The target was a damage-control phosphatase ARMT1-like metal-binding domain-containing protein from Methanobacteriales, possibly represented here by a single domain. Its site was a lysine-rich stretch of helix and the loop that follows.

Target sequence: MKVYYECAPCFLRQAKEALDLATDNQSLKMEIMEELVGVVYNDFHKGAVSNVVGTRIHRIIKDRTENEDPYLLEKRKGNEIALKFLPKIKKILIGRNGLETYIKAAITGNLIDFGALGVNFDVEKAICKNMEKEIALNQIDELENELKSAKNVLYLADNSGEIVFDKLLIEKLKDYNVDVTVALKEKPILNDACIEDAVQIGLDEVAKLVSTGTDSIGILYADISEEFKKIFEEADLVISKGLGNYEGITEMELGDKPVFCLFNVKCNAVAKSVGANVGDNVVLEL

Starting 63-residue minibinder: VKDLDFSEVDEDGDNPILDYFAYLEELGIDDDELDAAFDEVYDRGITDQAAFIEAYKAAVRRL

Predicted structure:
């Protein structure tokens, strides 16, 4: 996805959040932020790729702070909170064994950003509300048709915590006699799940886990390993979770490969890109 | 809990599992015990709602 004008302040807001998690050294935060304002000034232009700019920013933060995982504690907390609310989702799923219900559960896991939750955020209420909500862009029938003829499904994971709810959808996908491979980050970037985070919640019990070979935001084709490029090319169907993966995949040549993006629309830039409203749940073929 | 009366829950409602759980919580049964009983039945792989409800009733009565 190319940048929108709203992305410039968004890059700096995320940079501040990451700096605050990475270090308590106030003079270092100031020095790095001065550098990052320069990066945004030089790299933010019409036609710039959003994930390239964001990836560079967060690599600088990790390098300059000497902190390889600023979100380590948030990722652990995210998995713990999601596991606590997993029984609520399971109760909703009993008696509603349709693919749509499991997709809504996975998107609800994308909605819950444990790094952005306020102290008074009612997680149960958010779960129930989003499970009842209609999917605004709804290509589930097309996705189900692809599942019926697929064999090798590639599932692009997004965040820690979110992967707990993704596990329910991945288990459901086995009803279509498909082999599911889950792609995770090689090294930490934001609150994105790595293989270790997925193993912590037992995701390896229901799917094969692979690394993207990188710490990029979403999928940057130049940055992924040759091993992952082969896995992506061999997949019959791709299910992509979250905004970062959507942003990355929109820059790729997909040919006839079926790719479905599942996410909650969290910002105006993405809302404009897909033709939806902020807060909408989407299931979109690219 | 042996003396539970499940006749107060509408089994034809939109999600009778949630209604059963809410009813049991109102009776003061501990949520962790209710979740443990649920997981015991869920792990059997029962997906038919009527069959799940009957298995869940039996599990809760053993609390």
């Amino acid at each position: 996805m190319k940048v929108y004008y709203e992305c410039a302040p968004c890059f700096l807001r995320q940079a501040k959040e990451a700096l605050d998690l990475a270090t308590d050294n106030q003079s270092l935060k100031m020095e790095i932020m001065e550098e990052l304002v320069g990066v945004v000034y030089n790299d933010f232009h019409k036609g710039a790729v959003s994930n390239v700019v964001g990836t560079r920013i967060h690599r600088i933060i990790k390098d300059r702070t000497e902190n390889e995982d600023p979100y380590l504690l948030e990722k652990r907390k995210g998995n713990e909170i999601a596991l606590k609310f997993l029984p609520k989702i399971k109760k909703i799923l009993i008696g509603r064994n349709g693919l749509e219900t499991y997709i809504k559960a996975a998107i609800t896991g994308n909605l819950i950003d444990f790094g952005a939750l306020g102290v008074n955020f009612d997680v149960e209420k958010a779960i129930c509300k989003n499970m009842e909500k209609e999917i605004a862009l709804n290509q589930i029938d097309e996705l189900e048709n692809e599942l019926k003829s697929a064999k090798n499904v590639l599932y692009l994971a997004d965040n820690s915590g979110e992967i707990v709810f993704d596990k329910l959808l991945i288990e459901k996908l086995k009803d279509y006699n498909v082999d599911v491979t889950v792609a995770l980050k090689e090294k930490p970037i934001l609150n994105d799940a790595c293989i270790e985070d997925a193993v912590q919640i037992g995701l390896d019990e229901v799917a094969k886990l692979v690394s993207t070979g990188t710490d990029s935001i979403g999928i940057l084709y130049a940055d992924i390993s040759e091993e992952f490029k082969k896995i992506f090319e061999e997949a019959d169907l791709v299910i992509s979770k979250g905004l970062g993966n959507y942003e990355g995949i929109t820059e790729m040549e997909l040919g006839d490969k079926p790719v479905f993006c599942l996410f909650n629309v969290k910002c105006n830039a993405v809302a404009k890109s897909v033709g939806a409203n902020v807060g909408d749940n989407v299931v979109l073929e690219l | 809990v042996k003396d539970l009366d499940f006749s107060e829950v509408d089994e034809d409602g939109d999600n009778p599992i949630l209604d059963y759980f809410a009813y049991l919580e109102e009776l003061g049964i501990d949520d962790d015990e209710l979740d443990a009983a649920f997981d015991e039945v869920y792990d059997r792989g029962i997906t038919d709602q009527a069959a799940f409800i009957e298995a869940y009733k039996a599990a809760v009565r053993r609390l």

Structures and binding outcomes alike were predicted from computer models, never measured. At the start, the binder's three helices met the target's Pro87, Lys88, Lys90, Lys91, Ile94 and Gly95. Every edit below was made in the binder, and residues numbered above 63 belong to the target.

The first mutant changed Phe52 to Ile in helix 3, where the ring had rested against the target's Ile94. Predicted binding was reduced, and the edit was dropped. The model could not place this binder reliably. A shorter, branched side chain may have covered Ile94 less well.

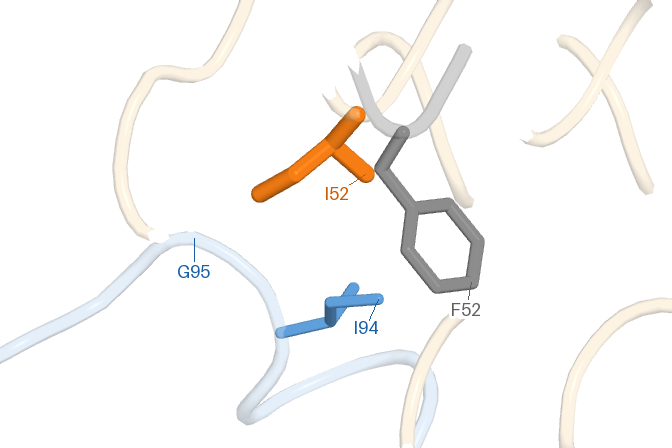
Phe52 to Ile near the target's Ile94 and Gly95, with the old side chain gray, the new one orange and target residues blue. Throughout, dashed lines are the polar contacts of just the one model drawn; some don't hold up in repeat predictions, and the text doesn't count them.

Next came Ile17 to Glu, at a helix 1 position touching the target's Lys91 and Ile94. It scored below the starting design, with no dependable bound structure. Although glutamate can pair with lysine, burying its charge beside Ile94 was probably costly.

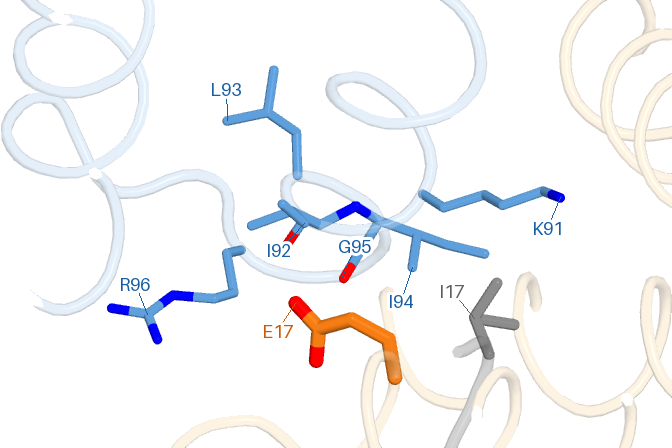
Ile17 to Glu beside the target's Lys91, Ile94 and neighboring residues.

Ile17 to Leu, at that same spot, was paired with Asp39 to Gln in helix 2, where the aspartate had only grazed the target's Lys90. Predicted binding was reduced, so the starting design stayed. The mutant's placement was uncertain, leaving no contacts to explain the loss or assign it to either edit.

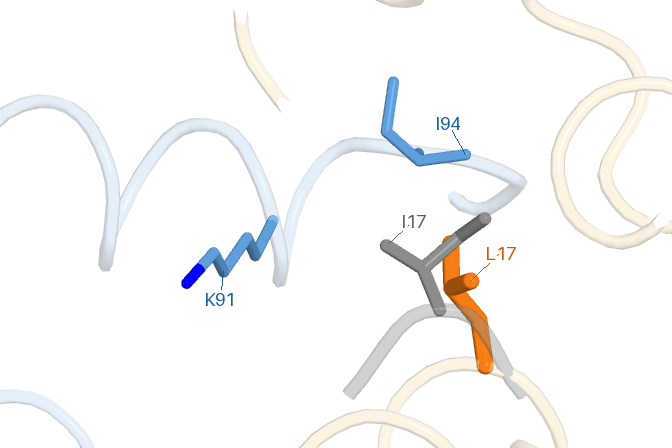
Ile17 to Leu with the target's Lys91 and Ile94.

Lys2 to Pro altered a loop residue that had no lasting contact with the target. Predicted binding was essentially unchanged, and the edit was not kept. Proline made no steady contact either, which probably explains why it mattered so little.

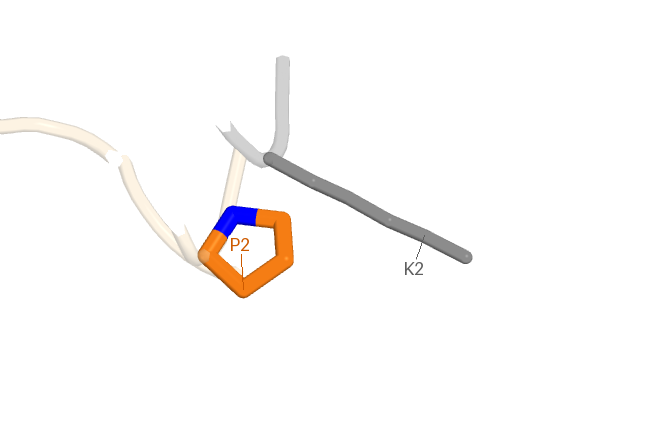
Lys2 to Pro, with no target residue near enough to draw.

The next mutant combined Asp14 to Pro, Asn15 to Tyr and Asp39 to Gln. In the loop before helix 1, Asp14 had brushed the target's Arg96, and Asn15 its Lys91 and Ile92. Asp39 had been just within reach of Lys90.

Predicted binding was improved, making this the best design so far. Pro14 formed a backbone hydrogen bond to Arg96 and lay against Glu132, while Tyr15 settled against Ile92, Arg96 and Glu132. Gln39 hydrogen-bonded to Lys90, though Ile17 lost touch with Ile94. Proline may have steadied the loop, tyrosine offered a broad surface, and glutamine reached farther than aspartate, but their separate effects could not be distinguished.

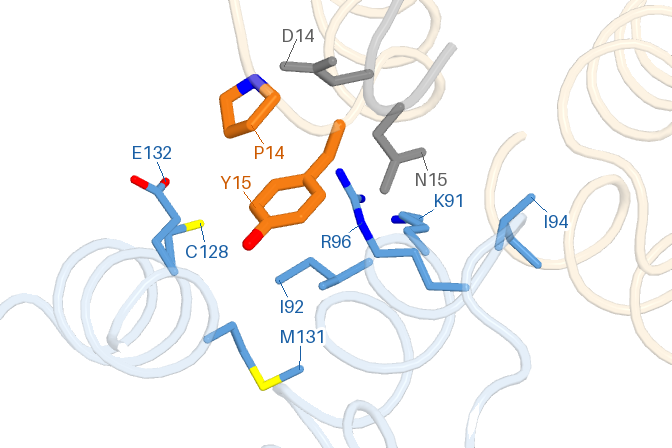
Asn15 to Tyr and Asp14 to Pro near the target's Ile92, Arg96 and Glu132.

On this new background, Tyr15 to Ala removed the ring lying against the target's Ile92, Arg96 and Glu132, and Gln39 to Arg replaced the hydrogen-bond partner of Lys90. The mutant scored far below the best design so far and had no trustworthy placement. Alanine probably left a gap, and arginine may have been repelled by the lysine.

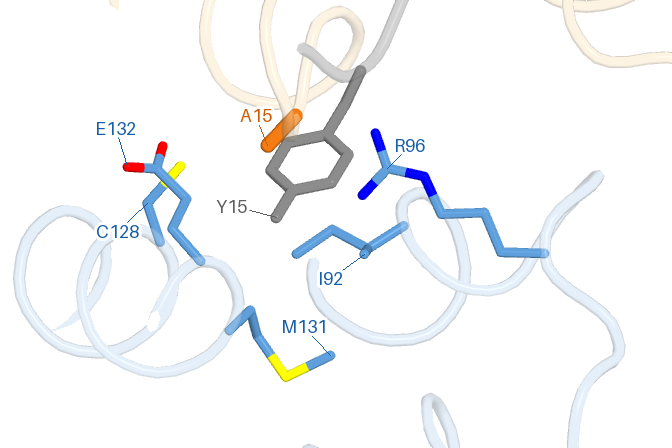
Tyr15 to Ala facing the target's Ile92, Arg96, Cys128 and Glu132.

Tyr42 to Met and Phe52 to Glu exchanged two rings that met the target's Ile94, with Tyr42 in helix 2 also touching Lys90. Predicted binding was sharply reduced. No reliable complex emerged, plausibly because a flexible chain and a charged group made poor cover for an exposed isoleucine.

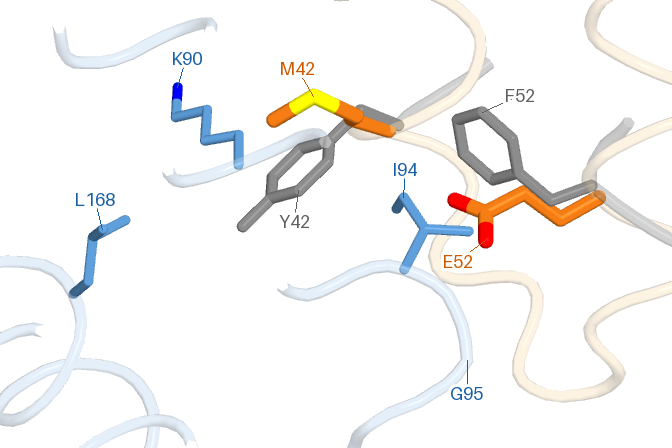
Tyr42 to Met and Phe52 to Glu near the target's Lys90 and Ile94, with the mutant laid onto the earlier design's pose.

In helix 2, Asp35 to Ala removed a salt bridge with the target's Lys91, while Gln39 to Arg again replaced the partner of Lys90. This pair scored well below the best design so far, and its binding arrangement was unresolved. Losing a negative charge and adding a positive one probably suited the lysines poorly, though neither edit was tested alone.

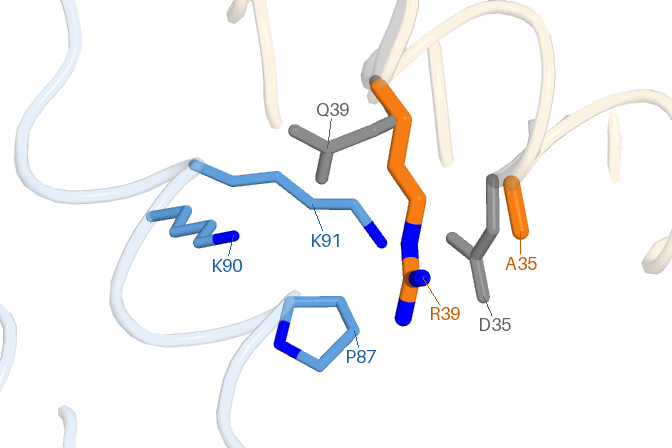
Asp35 to Ala and Gln39 to Arg by the target's Pro87, Lys90 and Lys91, with the mutant overlaid on the earlier design's pose.

Phe21 to His changed a helix 1 ring that leaned on the target's Lys91. The mutant scored above the best design so far and replaced it. His21 kept that contact and added a hydrogen bond to Lys91. Elsewhere, Ile17 regained Ile94, Leu18 traded Lys91 for Ile92, and Pro14 left Glu132.

As the only edit, histidine could take the credit. It probably suited a lysine, whose hydrocarbon stem ends in a charged amine, by offering both a flat face and ring nitrogens for hydrogen bonding.

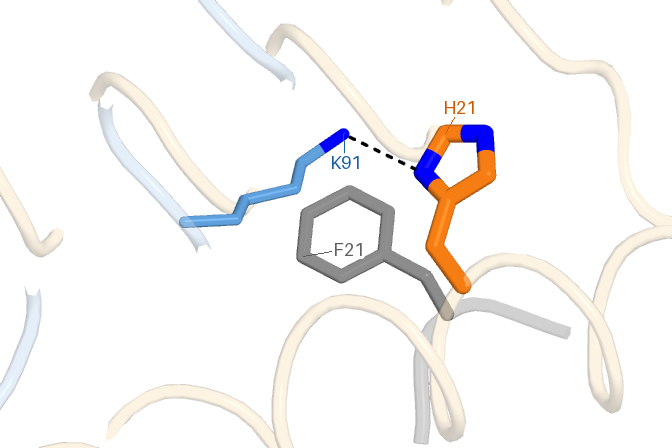
Phe21 to His beside the target's Lys91.

Gly13 to Ala in the loop and Glu26 to Ser in helix 1 involved residues with no persistent target contact. Predicted binding was improved, and both were carried forward. Neither new side chain engaged the target steadily, although Leu18 recovered its contact with Lys91. Alanine may have restricted the loop's motion, but the contacts did not clearly explain the gain.

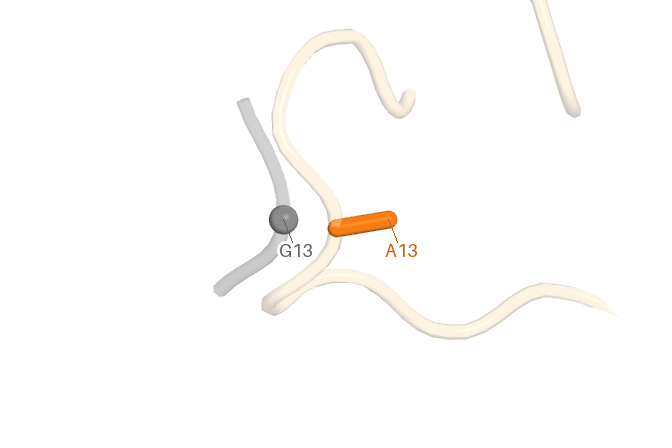
Gly13 to Ala, with no target residue close enough to show.

Three edits followed: Tyr15 to Ile, His21 to Asp and Phe52 to Tyr. Tyr15 by then touched the target's Cys128 as well as Ile92, Arg96 and Glu132; His21 hydrogen-bonded to Lys91, and Phe52 met Ile94. Predicted binding was greatly reduced. Without a credible bound structure, the cause remained open: either lost ring, or the new hydroxyl near Ile94, could have contributed.

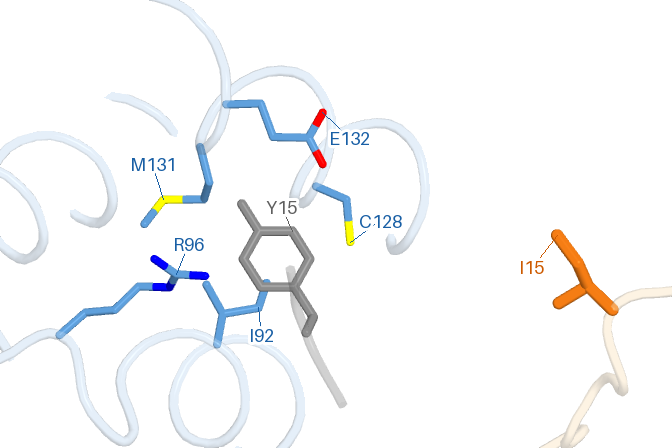
Tyr15 to Ile near the target's Ile92, Arg96 and Glu132, with the mutant superimposed on the earlier design's pose.

Phe38 to Tyr and Tyr42 to Phe effectively moved a hydroxyl along helix 2. Both old rings had touched the target's Lys90 and Ile94, and Phe38 also met Lys91. The mutant scored far below the best design so far, and the model could not settle on its position. Position 38 may have lacked room for a hydroxyl, or position 42 may have needed one.

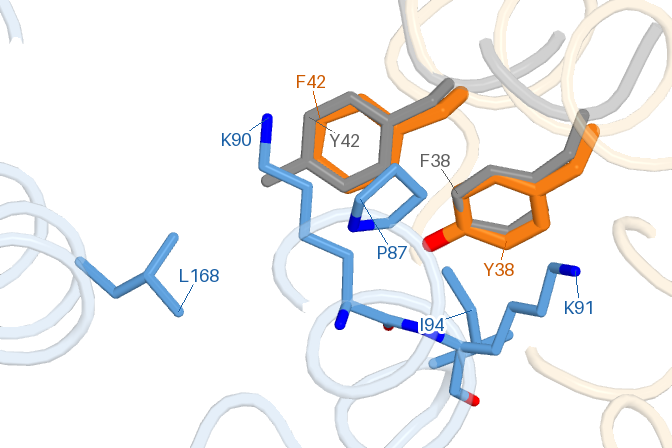
Phe38 to Tyr and Tyr42 to Phe around the target's Lys90, Lys91 and Ile94.

Tyr15 to Arg replaced the ring on the target's Ile92, Arg96, Cys128 and Glu132, while Ile17 to Trp enlarged the residue against Lys91 and Ile94. The result was a steep reduction in predicted binding, with no convincing complex. The arginine may have been repelled by Arg96, and tryptophan may have been too bulky.

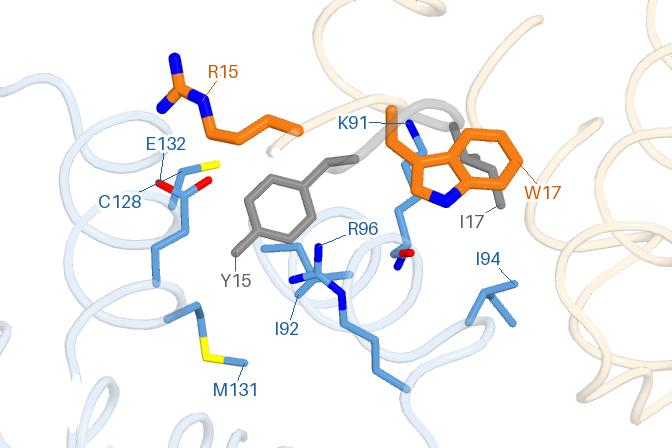
Tyr15 to Arg and Ile17 to Trp near the target's Lys91, Ile94, Arg96 and Glu132.

Another mutant carried Pro14 to Leu, Phe38 to Met and Phe52 to Leu. Pro14 had made the backbone hydrogen bond to the target's Arg96, both phenylalanines had touched Ile94, and Phe38 also met Lys90 and Lys91. It scored far below the best design so far and could not be positioned with confidence. All three replacements were nonpolar, suggesting that shape or rigidity mattered too.

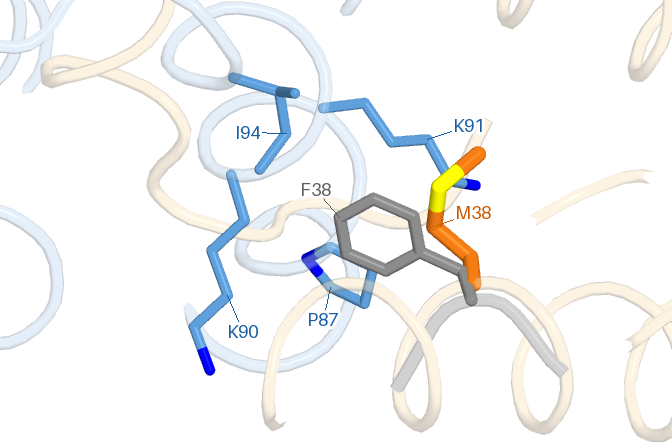
Phe38 to Met by the target's Lys90, Lys91 and Ile94, with the mutant placed on the earlier design's pose.

Tyr15 to Phe was then joined by Leu18 to Glu and Asp35 to Glu. Tyr15 had held its patch around the target's Arg96, Leu18 in helix 1 had touched Lys88, Lys91 and Ile92, and Asp35 had met Pro87 and paired with Lys91.

Predicted binding was heavily reduced. Phe15 kept the tyrosine's contacts, and Glu35 kept the salt bridge but lost Pro87. Glu18 gained a salt bridge with Lys88, yet gave up Lys91 and Ile92 and sat near the target's negative Glu124. That trade was the likeliest cause, although it was not isolated.

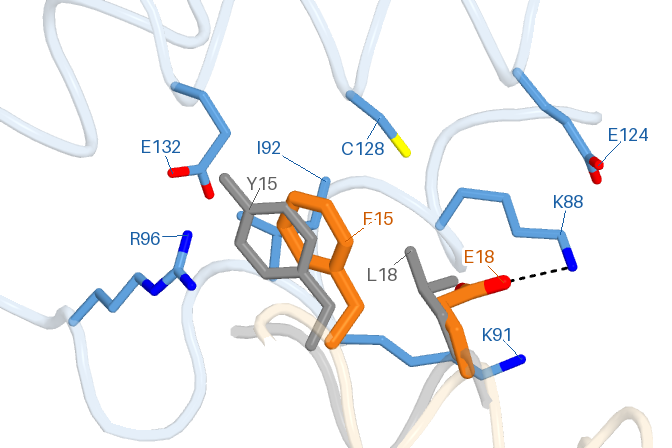
Tyr15 to Phe and Leu18 to Glu near the target's Lys88, Ile92, Arg96 and Glu124.

Glu11 to Asp shortened a loop residue with no stable target contact, and Ile17 to Leu reshaped the one against the target's Lys91 and Ile94. Predicted binding was improved, and both edits were kept. Asp11 made no steady contact, Leu17 retained both partners, and His21 again lay against Lys91. The reason was not evident from these small changes. Leu17 had earlier appeared in a lower-scoring mutant, so its effect may have depended on the surrounding sequence.

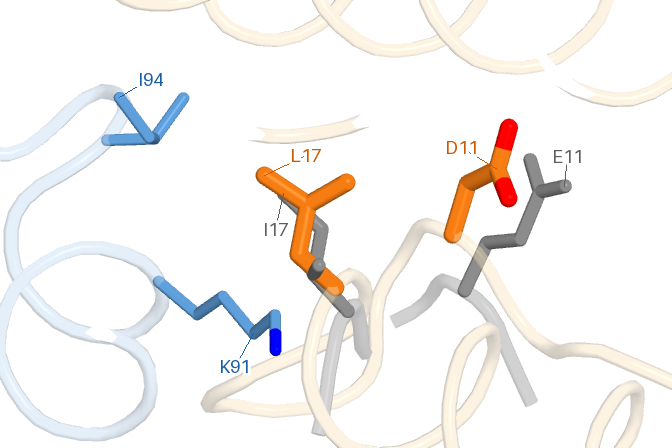
Ile17 to Leu and Glu11 to Asp, with the target's Lys91 and Ile94.

Asp35 to Trp, Phe38 to Asp and Phe52 to Met were tried together. Asp35 had touched the target's Pro87 and paired with Lys91, Phe38 had met Lys90, Lys91 and Ile94, and Phe52 had rested on Ile94.

The mutant scored far below the best design so far. Trp35 lay against Lys84, Phe85 and Lys88, while Asp38 took over the Lys91 salt bridge but approached the like charge of Glu124. Met52 touched Lys90, Lys91 and Ile94, and Tyr42 reached Leu86 and Pro87. Tyr15 lost Glu132, Leu17 lost Ile94 and Leu18 lost Lys88. The binder appeared to have shifted, with the new contacts probably failing to repay those losses.

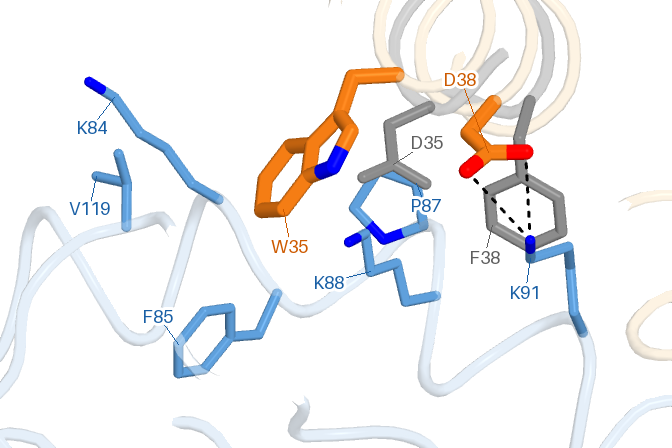
Phe38 to Asp and Asp35 to Trp near the target's Lys84, Phe85, Lys88 and Lys91, with the old binder laid onto the new pose.

The best design overall carried Asp11, Ala13, Pro14, Tyr15, Leu17, His21, Ser26 and Gln39. Its predicted binding was greatly improved over the start, and its interface was modeled with confidence. The binder's unedited Thr47 also made a backbone hydrogen bond with the target's Gly95 and touched Asn97, while Gln49 met Ile94.

Final sequence: VKDLDFSEVDDDAPYPLLDYHAYLESLGIDDDELDAAFQEVYDRGITDQAAFIEAYKAAVRRL

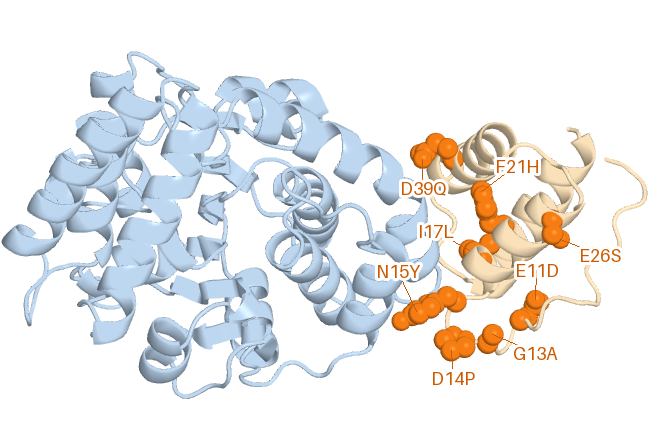
The final complex, with the target pale blue, the binder pale orange and side chains that differ from the start as orange spheres.

The predictions favored nonpolar cover over the target's Ile94 and the stems of its lysines, supplied by the binder's Leu17, Leu18, Phe38, Tyr42 and Phe52. Around that core, they favored partners for the lysines: histidine at 21 and aspartate at 35 for Lys91, and glutamine at 39 for Lys90. In the binder's loop, they favored proline at 14 and an aromatic ring at 15, facing the target's Ile92, Arg96, Cys128 and Glu132.

They disfavored charges in the nonpolar core, arginine beside the target's positive residues, acids near Glu124 and replacement of the rings at 38, 42 and 52, though most of this evidence came from combined edits. The clearest single gain in predicted binding came from adding a hydrogen bond while keeping the existing side-chain contact.